# Reading a minibinder interface, mutation by mutation

The target is a resolvase/invertase-type recombinase catalytic domain-containing protein from Streptomyces.

Target sequence: MHDIPLTPTGLVRLDAATTAVALYACDPDPDVVRGMLAAAAAVATGHGWKTAADGTVSDDCLLTQTPRTRPGWERVRSLAEQRRIHLVVVPAFGHIGFTLDEWLAEQRFLHRHGVSVATVEPMLDAFLAGAAR

Starting minibinder sequence: SREEIVFAVMAIMQVLKKHGESISLDEIRRKAREDQGISDEIFDAAIEVIEEEGFKTLAEFVRAVQ

The two are predicted to dock like this:
């Protein structure tokens, strides 16, 4: 069992030089996707994380589409299985799973393969920095 | 579980960011339950986490994430 810090924050303390990330977003509007991926890339650049080869991934679907039916998300899962990434940067958790059950399934899959989730919104970082416990 | 609470915190934050202070807590709870499958128990725990993080009101939280 690997208890990798699940925080999407800088308190993760991953060595930036060895951290590989995937960037993922989904939306039916390609302009929205492009903006979301740009924001995710800026988060990675700000932390010094390197995007894995073919690690910028998207889907052209609503957030309510089941993640396992999304070809881009299947690509992200494949990167995780291959241990090519340590983080997935997404705009918000709903891009991984819209319902709680869907999100839990994907989060547990990622964690099982040593992959944490980071979000563009930094407020989760503040919660995980220890103010909550 | 902790993962469930973290998901719910993020879900609440996204609703607040979208609607600002114009949405009631009851409506946020209903959306979380009906749209995202977040039970009332998990919702309540998420609200406690938000309050423990030093956001004394949801209004403070909305301002902090904008």
């Amino acid at each position: 069992m690997h208890d990798i810090p699940l925080t999407p924050t800088g308190l993760v303390r991953l060595d930036a030089a060895t951290t590989a990330v995937a960037l993922y977003a989904c939306d039916p509007d390609p302009d929205v996707v492009r903006g979301m991926l740009a924001a995710a890339a800026a988060v990675a650049t700000g932390h010094g994380w390197k995007t894995a080869a073919d690690g910028t991934v998207s889907d052209d679907c609503l957030l309510t589409q089941t993640p396992r039916t999304r070809p881009g998300w299947e690509r992200v899962r494949s990167l995780a299985e291959q241990r090519r990434i340590h983080l997935v940067v997404v705009p918000a958790f709903g891009h991984i799973g819209f319902t709680l059950d869907e999100w839990l399934a994907e989060q547990r899959f990622l964690h099982r393969h040593g992959v944490s989730v980071a979000t563009v919104e930094p407020m989760l970082d503040a919660f995980l920095a220890g103010a909550a416990r | 579980s902790r993962e469930e609470i973290v998901f719910a915190v993020m879900a609440i934050m996204q609703v607040l960011k979208k609607h600002g202070e114009s949405i009631s807590l009851d409506e946020i709870r209903r959306k979380a339950r009906e749209d995202q499958g977040i039970s009332d128990e998990i919702f309540d725990a998420a609200i406690e986490v938000i309050e423990e993080e030093g956001f004394k009101t949801l209004a403070e939280f909305v301002r902090a994430v904008q």

Every structure and binding outcome here comes from computation, not from experimental measurement.

## 1. Gln36→Thr

Gln36, in the binder's second helix, rests against target Phe98 and hydrogen-bonds to its backbone, while its own backbone bonds to that of target Leu100. With threonine here, computed binding goes down sharply.

The variant has no reliable placement on the target. Threonine is short and branches close to the backbone, so it probably cannot match glutamine's reach. The starting sequence remains the working design.

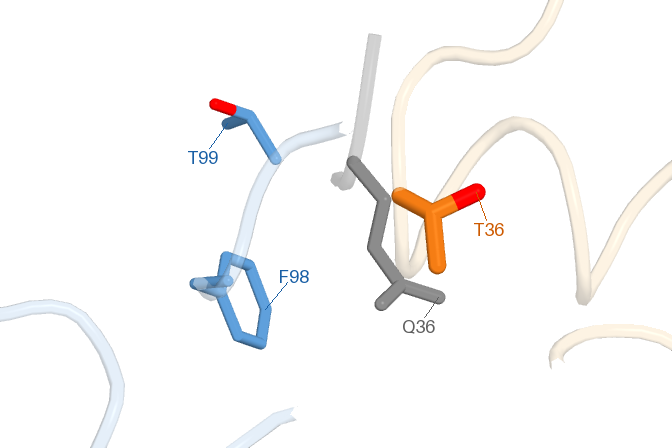
Gln36→Thr beside target Phe98 and Thr99, with the old side chain in gray, the new one in orange and target residues in blue. Each close-up shows one of several predicted models, with close polar atoms joined by dashes; the text goes by what most predictions agree on, which may be fewer bonds.

## 2. Val6→Lys/Met13→Tyr

Both mutations lie in helix 1, where Val6 touches target Phe93 and Leu128, and Met13 touches target Met123 and Phe127. The pair brings a predicted gain and becomes the working design.

Lys6 keeps valine's partners, while Tyr13 only grazes target Glu121. The binder shifts, bringing its Val65 against target Leu124. Lysine's long hydrocarbon stem may stand in for valine, but this variant cannot assign the gain to either mutation.

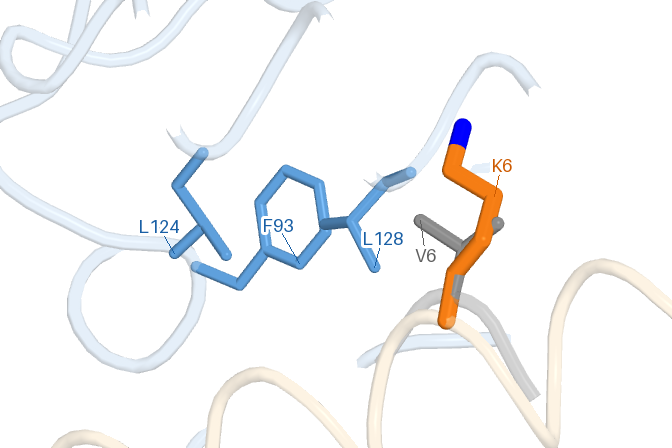
Val6→Lys with target Phe93, Leu124 and Leu128.

## 3. Phe61→Ile

In the working design, Phe61 of helix 4 leans on target Phe127. Isoleucine leaves predicted affinity about the same and is not kept.

Ile61 makes no consistent target contact, and binder Glu53 and Val65 lose theirs. However, binder Met10 reaches target Ala92 and binder Tyr13 reaches target Met123, so the changes may offset one another.

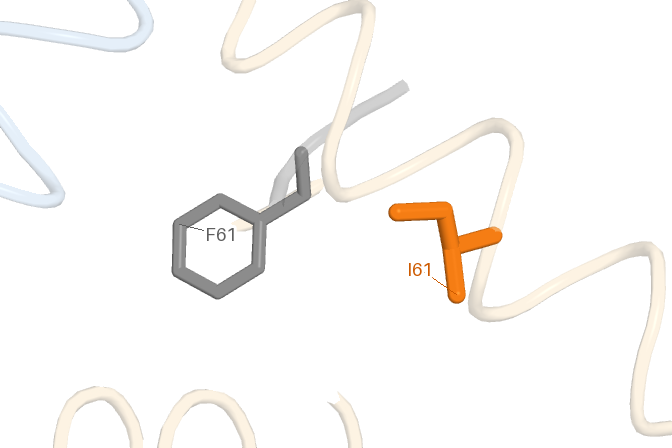
Phe61→Ile, with the old binder laid onto the new pose and no target residue close enough to draw.

## 4. Lys6→Leu/Asp35→Val

Binder Lys6 lies against target Phe93 and Leu128, and Asp35, in helix 2, against target Phe98. Making both hydrophobic is predicted to weaken binding, so the working design stands.

Both new residues keep the old partners, but the binder moves: its Tyr13 meets target Met123 and its Val65 leaves target Leu124. That repositioning may be the cost, and either mutation could cause it.

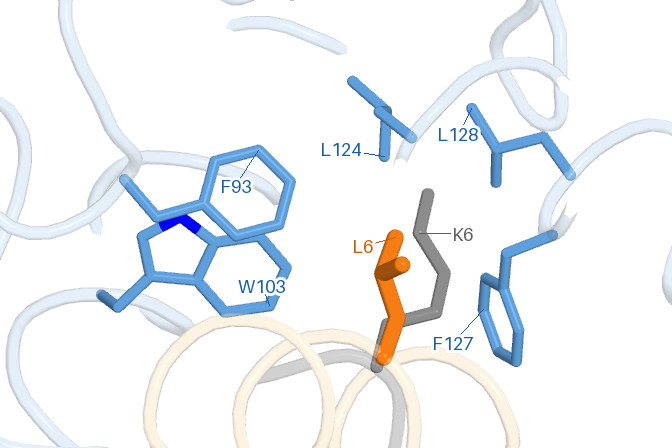
Lys6→Leu among target Phe93, Trp103, Leu124, Phe127 and Leu128.

## 5. Gln36→Ala

This mutation trims binder Gln36, with its links to target Phe98 and Leu100, to a methyl side chain. The result is a large predicted loss, and glutamine stays.

No convincing complex emerges. Alanine suits helices well, so threonine's branching is unlikely to be the whole explanation for variant 1. Both variants more likely miss the glutamine side chain's hold on target Phe98.

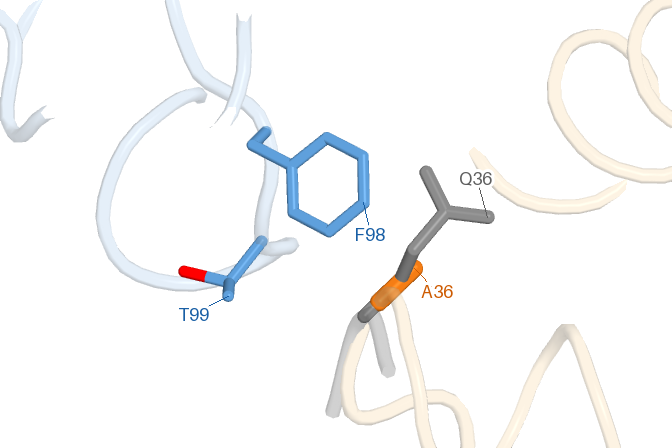
Gln36→Ala beside target Phe98 and Thr99.

## 6. Phe55→Tyr

Phe55 sits in a binder loop and touches target Phe127. When tyrosine adds a hydroxyl to the ring, predicted affinity rises, and Tyr55 joins the working design.

The contact with Phe127 persists and no new one appears, so the contacts do not explain the gain. A polar tip might simply suit a partly exposed loop position.

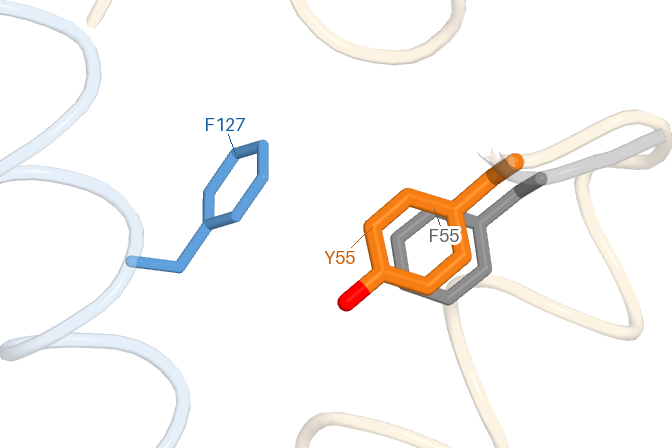
Phe55→Tyr next to target Phe127.

## 7. Arg2→Leu/Phe7→Thr

In helix 1, Arg2 touches target Ala132 and Arg133, while Phe7 nestles among target Phe93, Thr99, Leu100 and Trp103. Predicted affinity falls steeply with the double mutation, which is set aside.

The binder no longer has a dependable bound position. Taking a ring out of a largely hydrophobic pocket is the likelier cause, although the two mutations are not separated here.

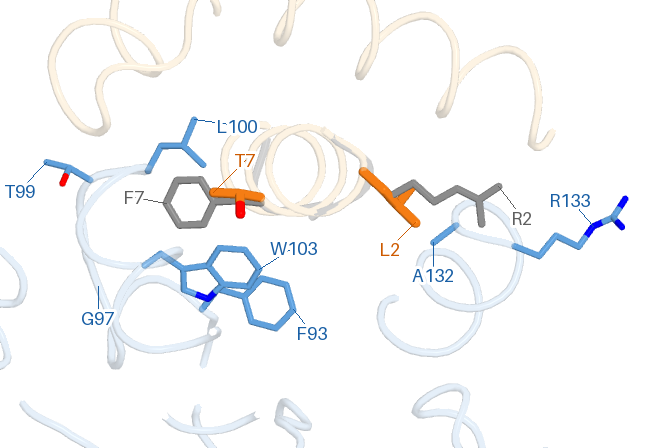
Arg2→Leu/Phe7→Thr laid onto the earlier design's pose, with target residues including Phe93, Leu100, Trp103, Ala132 and Arg133.

## 8. Phe7→Trp

Here binder Phe7 changes alone, offering a larger aromatic group to target Phe93, Thr99, Leu100 and Trp103. This is predicted to weaken binding greatly, and phenylalanine is retained.

Again the complex cannot be modelled with confidence. Tryptophan's double ring is probably too bulky. Together with the threonine variant, this suggests a pocket that needs filling but has little room to spare.

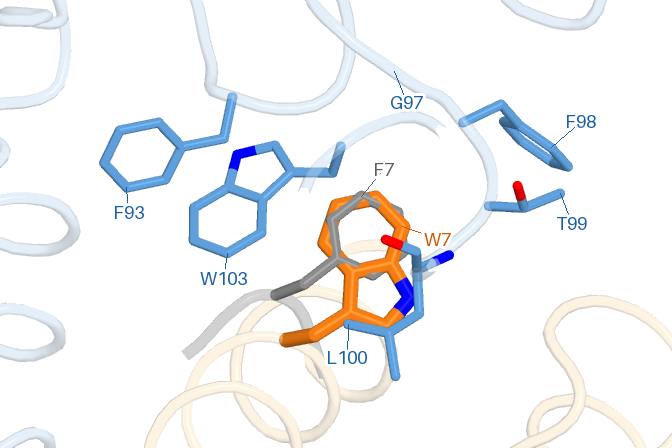
Phe7→Trp among target Phe93, Gly97, Phe98, Thr99, Leu100 and Trp103.

## 9. Glu53→Arg

Glu53, in helix 3, rests on target Phe127, and arginine reverses its charge. Computed binding goes up, so the working design takes on Arg53.

Arginine keeps the contact and adds a hydrogen bond to the backbone of Phe127. Elsewhere, binder Glu3 meets target Gln107. The likely advantage is that arginine can lay its stem along the target and donate a hydrogen bond at its tip, which charged glutamate cannot do.

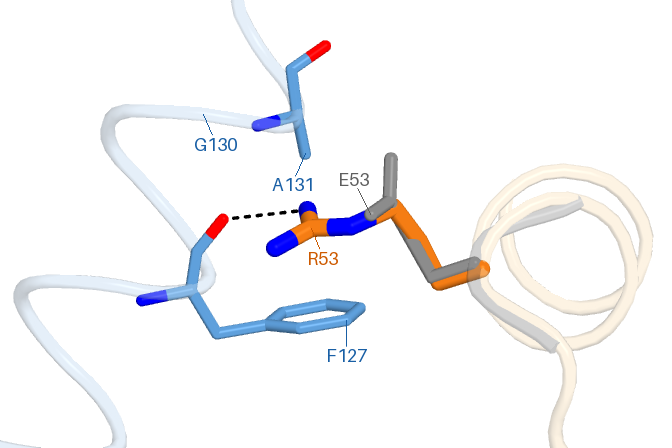
Glu53→Arg with target Phe127, Gly130 and Ala131.

## 10. Lys6→Leu

Binder Lys6 now touches target Leu128 and Ala132, and this time leucine replaces it with no accompanying mutation. A large predicted loss follows, so lysine stays.

The leucine touches only Leu128. The binder shifts, and its Arg2, Glu3 and Met10 part from target Ala132, Gln107 and Ala92, respectively. Lysine's length and charged tip may help set the register of helix 1 in a way that hydrophobicity alone does not.

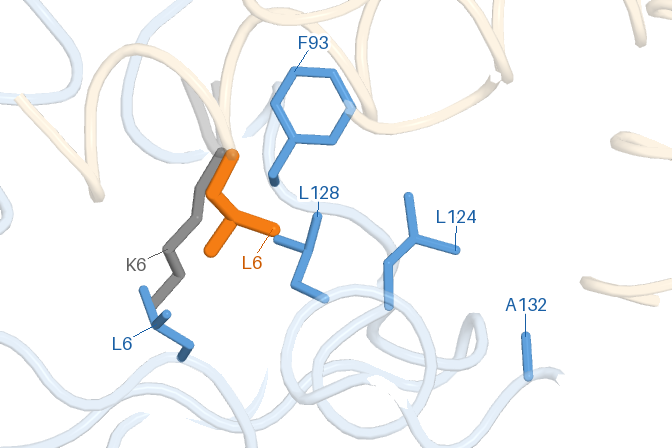
Binder Lys6→Leu with the target's Leu6, Phe93, Leu124, Leu128 and Ala132.

## 11. Gln14→Phe/Asp35→Glu

Gln14 in helix 1 contacts target Ala92, and Asp35 in helix 2 contacts target Phe98. With both enlarged, computed binding goes down, and neither mutation is carried forward.

Phe14 still meets Ala92, but Glu35 only brushes target Phe98 and Thr99. Binder Tyr13 also loses the hydrogen bond to target Glu121 that it makes in the working design. A poorer fit at either site could be responsible.

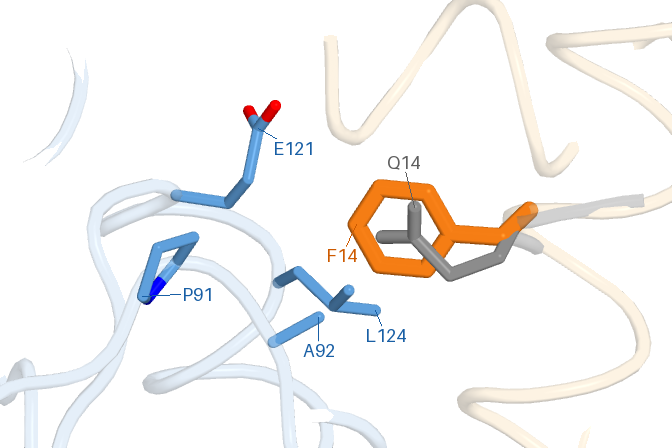
Gln14→Phe near target Pro91, Ala92, Glu121 and Leu124.

## 12. Met10→Leu

From the middle of helix 1, Met10 reaches target Ala92, Phe93 and Leu124. Predicted affinity falls a long way with leucine, and the working design keeps methionine.

Leu10 misses Ala92, and binder Arg2, Glu3 and Val9 also lose contacts. New polar interactions, including a salt bridge from binder Lys6 to target Asp125, do not compensate. Methionine's flexible, unbranched chain probably threads into a space that leucine fits poorly.

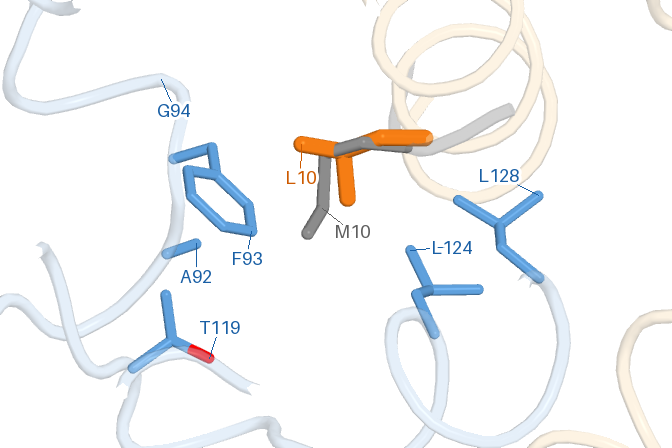
Met10→Leu among target Ala92, Phe93, Gly94, Thr119, Leu124 and Leu128.

## 13. Arg2→Ala

Arg2, at the start of helix 1, touches target Ala132. Computed binding is essentially unchanged with alanine, and the working design stays as it is.

Ala2 makes only glancing contact with Ala132, so this interaction appears dispensable. That points further toward Phe7→Thr as the trouble in variant 7, though leucine at position 2 is not tested alone.

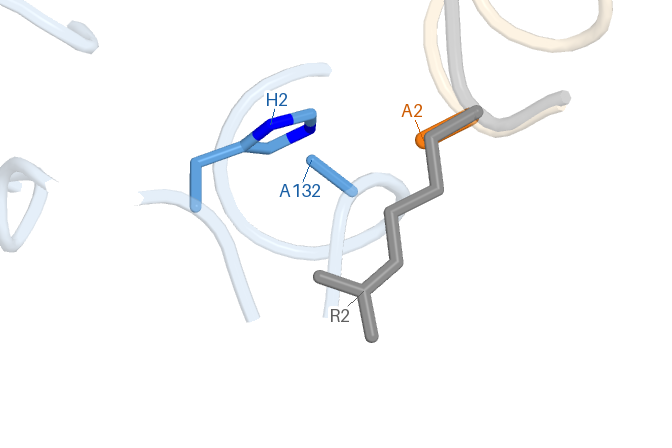
Arg2→Ala with target His2 and Ala132.

## 14. Gly37→Trp/Phe61→Val

Gly37, in a binder loop, skims target Leu100, while Phe61 in helix 4 contacts target Phe127. Together the mutations produce a severe predicted loss and are dropped.

There is no trustworthy bound structure to inspect. Since isoleucine is tolerated at position 61 in an earlier design, suspicion falls on tryptophan crowding or straining the loop beside binder Gln36. Valine could still contribute.

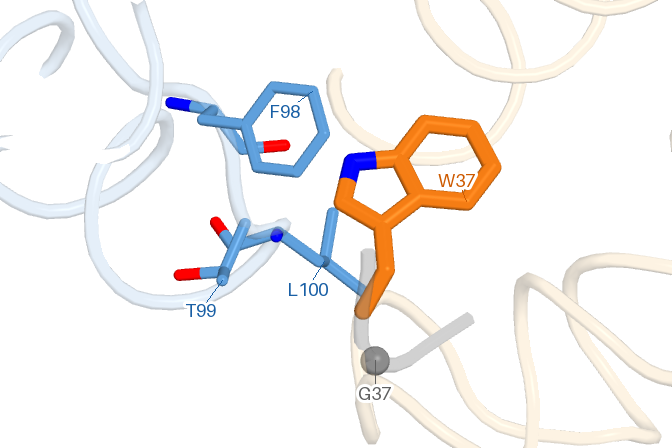
Gly37→Trp laid onto the earlier design's pose, beside target Phe98, Thr99 and Leu100.

## 15. Lys6→Met/Tyr55→Phe

Binder Lys6 touches target Leu128 and Ala132, and the loop's Tyr55 touches target Phe127. Removing the charge from one and the hydroxyl from the other is predicted to weaken binding substantially. Neither change is kept.

Met6 contacts target Trp103 and Leu128, and Phe55 stays on Phe127. Binder Gln14 gains a hydrogen bond to target Glu121, but helix 1 loses contacts elsewhere, including that between Phe7 and target Phe93. Both mutations may matter, as one undoes a predicted gain and the other again removes lysine.

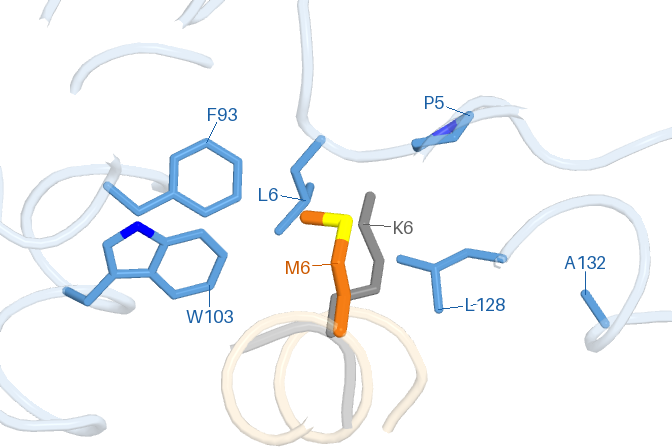
Binder Lys6→Met with the target's Pro5, Leu6, Phe93, Trp103, Leu128 and Ala132.

## 16. Arg53→Ile

Arg53 in helix 3 lies against target Phe127 and hydrogen-bonds to its backbone. With isoleucine, computed binding goes down steeply, so arginine remains.

Ile53 touches target Phe127 and Ala131, but its side chain cannot form the hydrogen bond. Binder Arg2, Glu3 and Val9 lose contacts too. Glutamate, isoleucine and arginine all touch Phe127, which suggests that the backbone bond is what sets arginine apart.

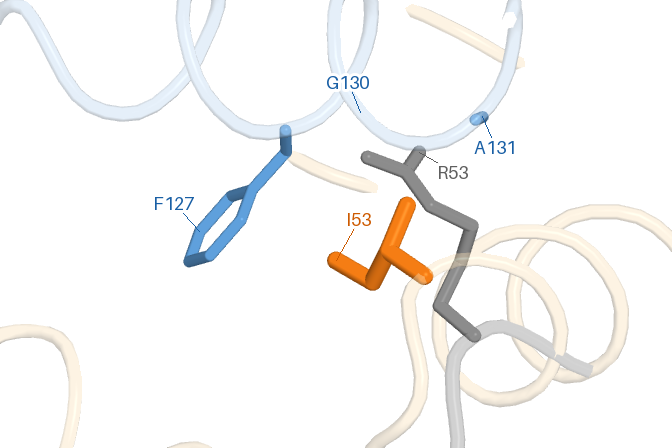
Arg53→Ile with target Phe127, Gly130 and Ala131.

## 17. Glu3→His/Gln36→Phe

Glu3 in helix 1 contacts target Gln107, and Gln36 ties helix 2 to target Phe98 and Leu100. Placing rings at both positions gives a large predicted loss, and the variant is set aside.

Its binding mode is left uncertain. The histidine's share is unknown, but the result fits the other Gln36 variants: phenylalanine has bulk, yet lacks the amide that seems to suit this target loop.

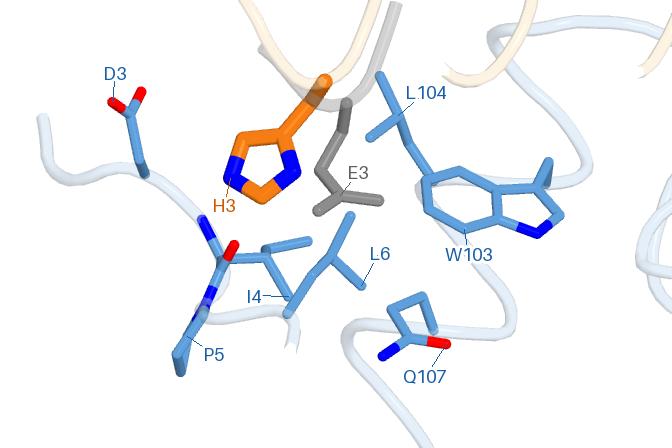
Glu3→His near the target's Asp3 to Leu6, Trp103, Leu104 and Gln107.

## 18. Tyr13→Ser

Tyr13 in helix 1 hydrogen-bonds to target Glu121 and lies against both it and target Leu124. Predicted affinity holds roughly steady with serine, and the working design keeps tyrosine.

Ser13 has only a faint contact with Leu124, so the ring and its hydrogen bond apparently add little overall. This hints that Lys6 matters more in variant 2, although the surrounding design has since changed.

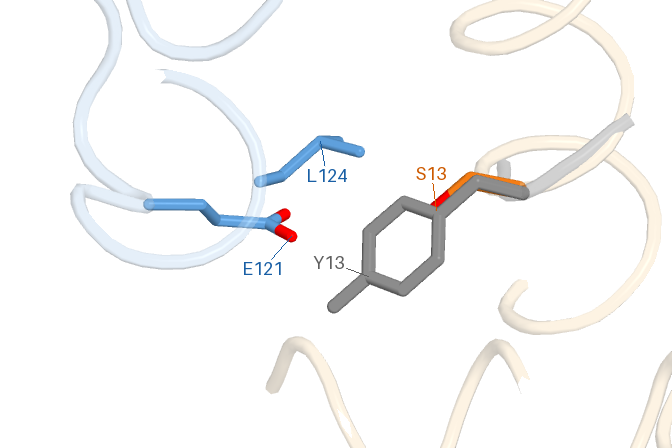
Tyr13→Ser beside target Glu121 and Leu124.

## What this target wants from a binder

The best design is variant 9, carrying Val6→Lys/Met13→Tyr/Glu53→Arg/Phe55→Tyr. It shows a large predicted gain over the start, and its interface is modelled with confidence.

Final sequence: SREEIKFAVMAIYQVLKKHGESISLDEIRRKAREDQGISDEIFDAAIEVIEERGYKTLAEFVRAVQ

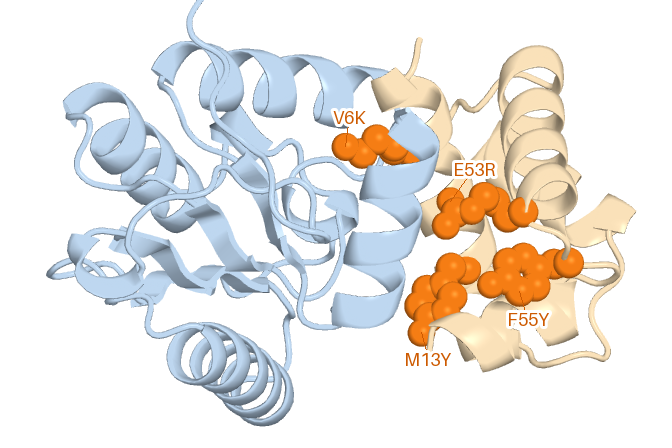
The whole final complex, with the target in pale blue, the binder in pale orange and side chains that differ from the start as orange spheres.

Along helix 1, the predictions favor specific shapes: phenylalanine at position 7 for the pocket around target Phe93, Leu100 and Trp103, and flexible methionine at position 10 for target Ala92, Phe93 and Leu124. At position 6 they favor lysine, even though its target partners, Leu128 and Ala132, are nonpolar.

They also favor long side chains that can hydrogen-bond to the target's backbone, with binder Gln36 at target Phe98 and binder Arg53 at target Phe127. The binder's Val9, Val49, Tyr55, Phe61 and Val65 gather around that same Phe127, with tyrosine preferred over phenylalanine at position 55.

Binder positions 2, 13 and 61 each accept a smaller residue with little predicted change, so a visible contact need not be an important one. The predictions argue against replacing Gln36, resizing Phe7, putting leucine in place of Met10, or trading Lys6 or Arg53 for a hydrophobic residue. Less certainly, they also favor keeping bulk out of the loop at Gly37.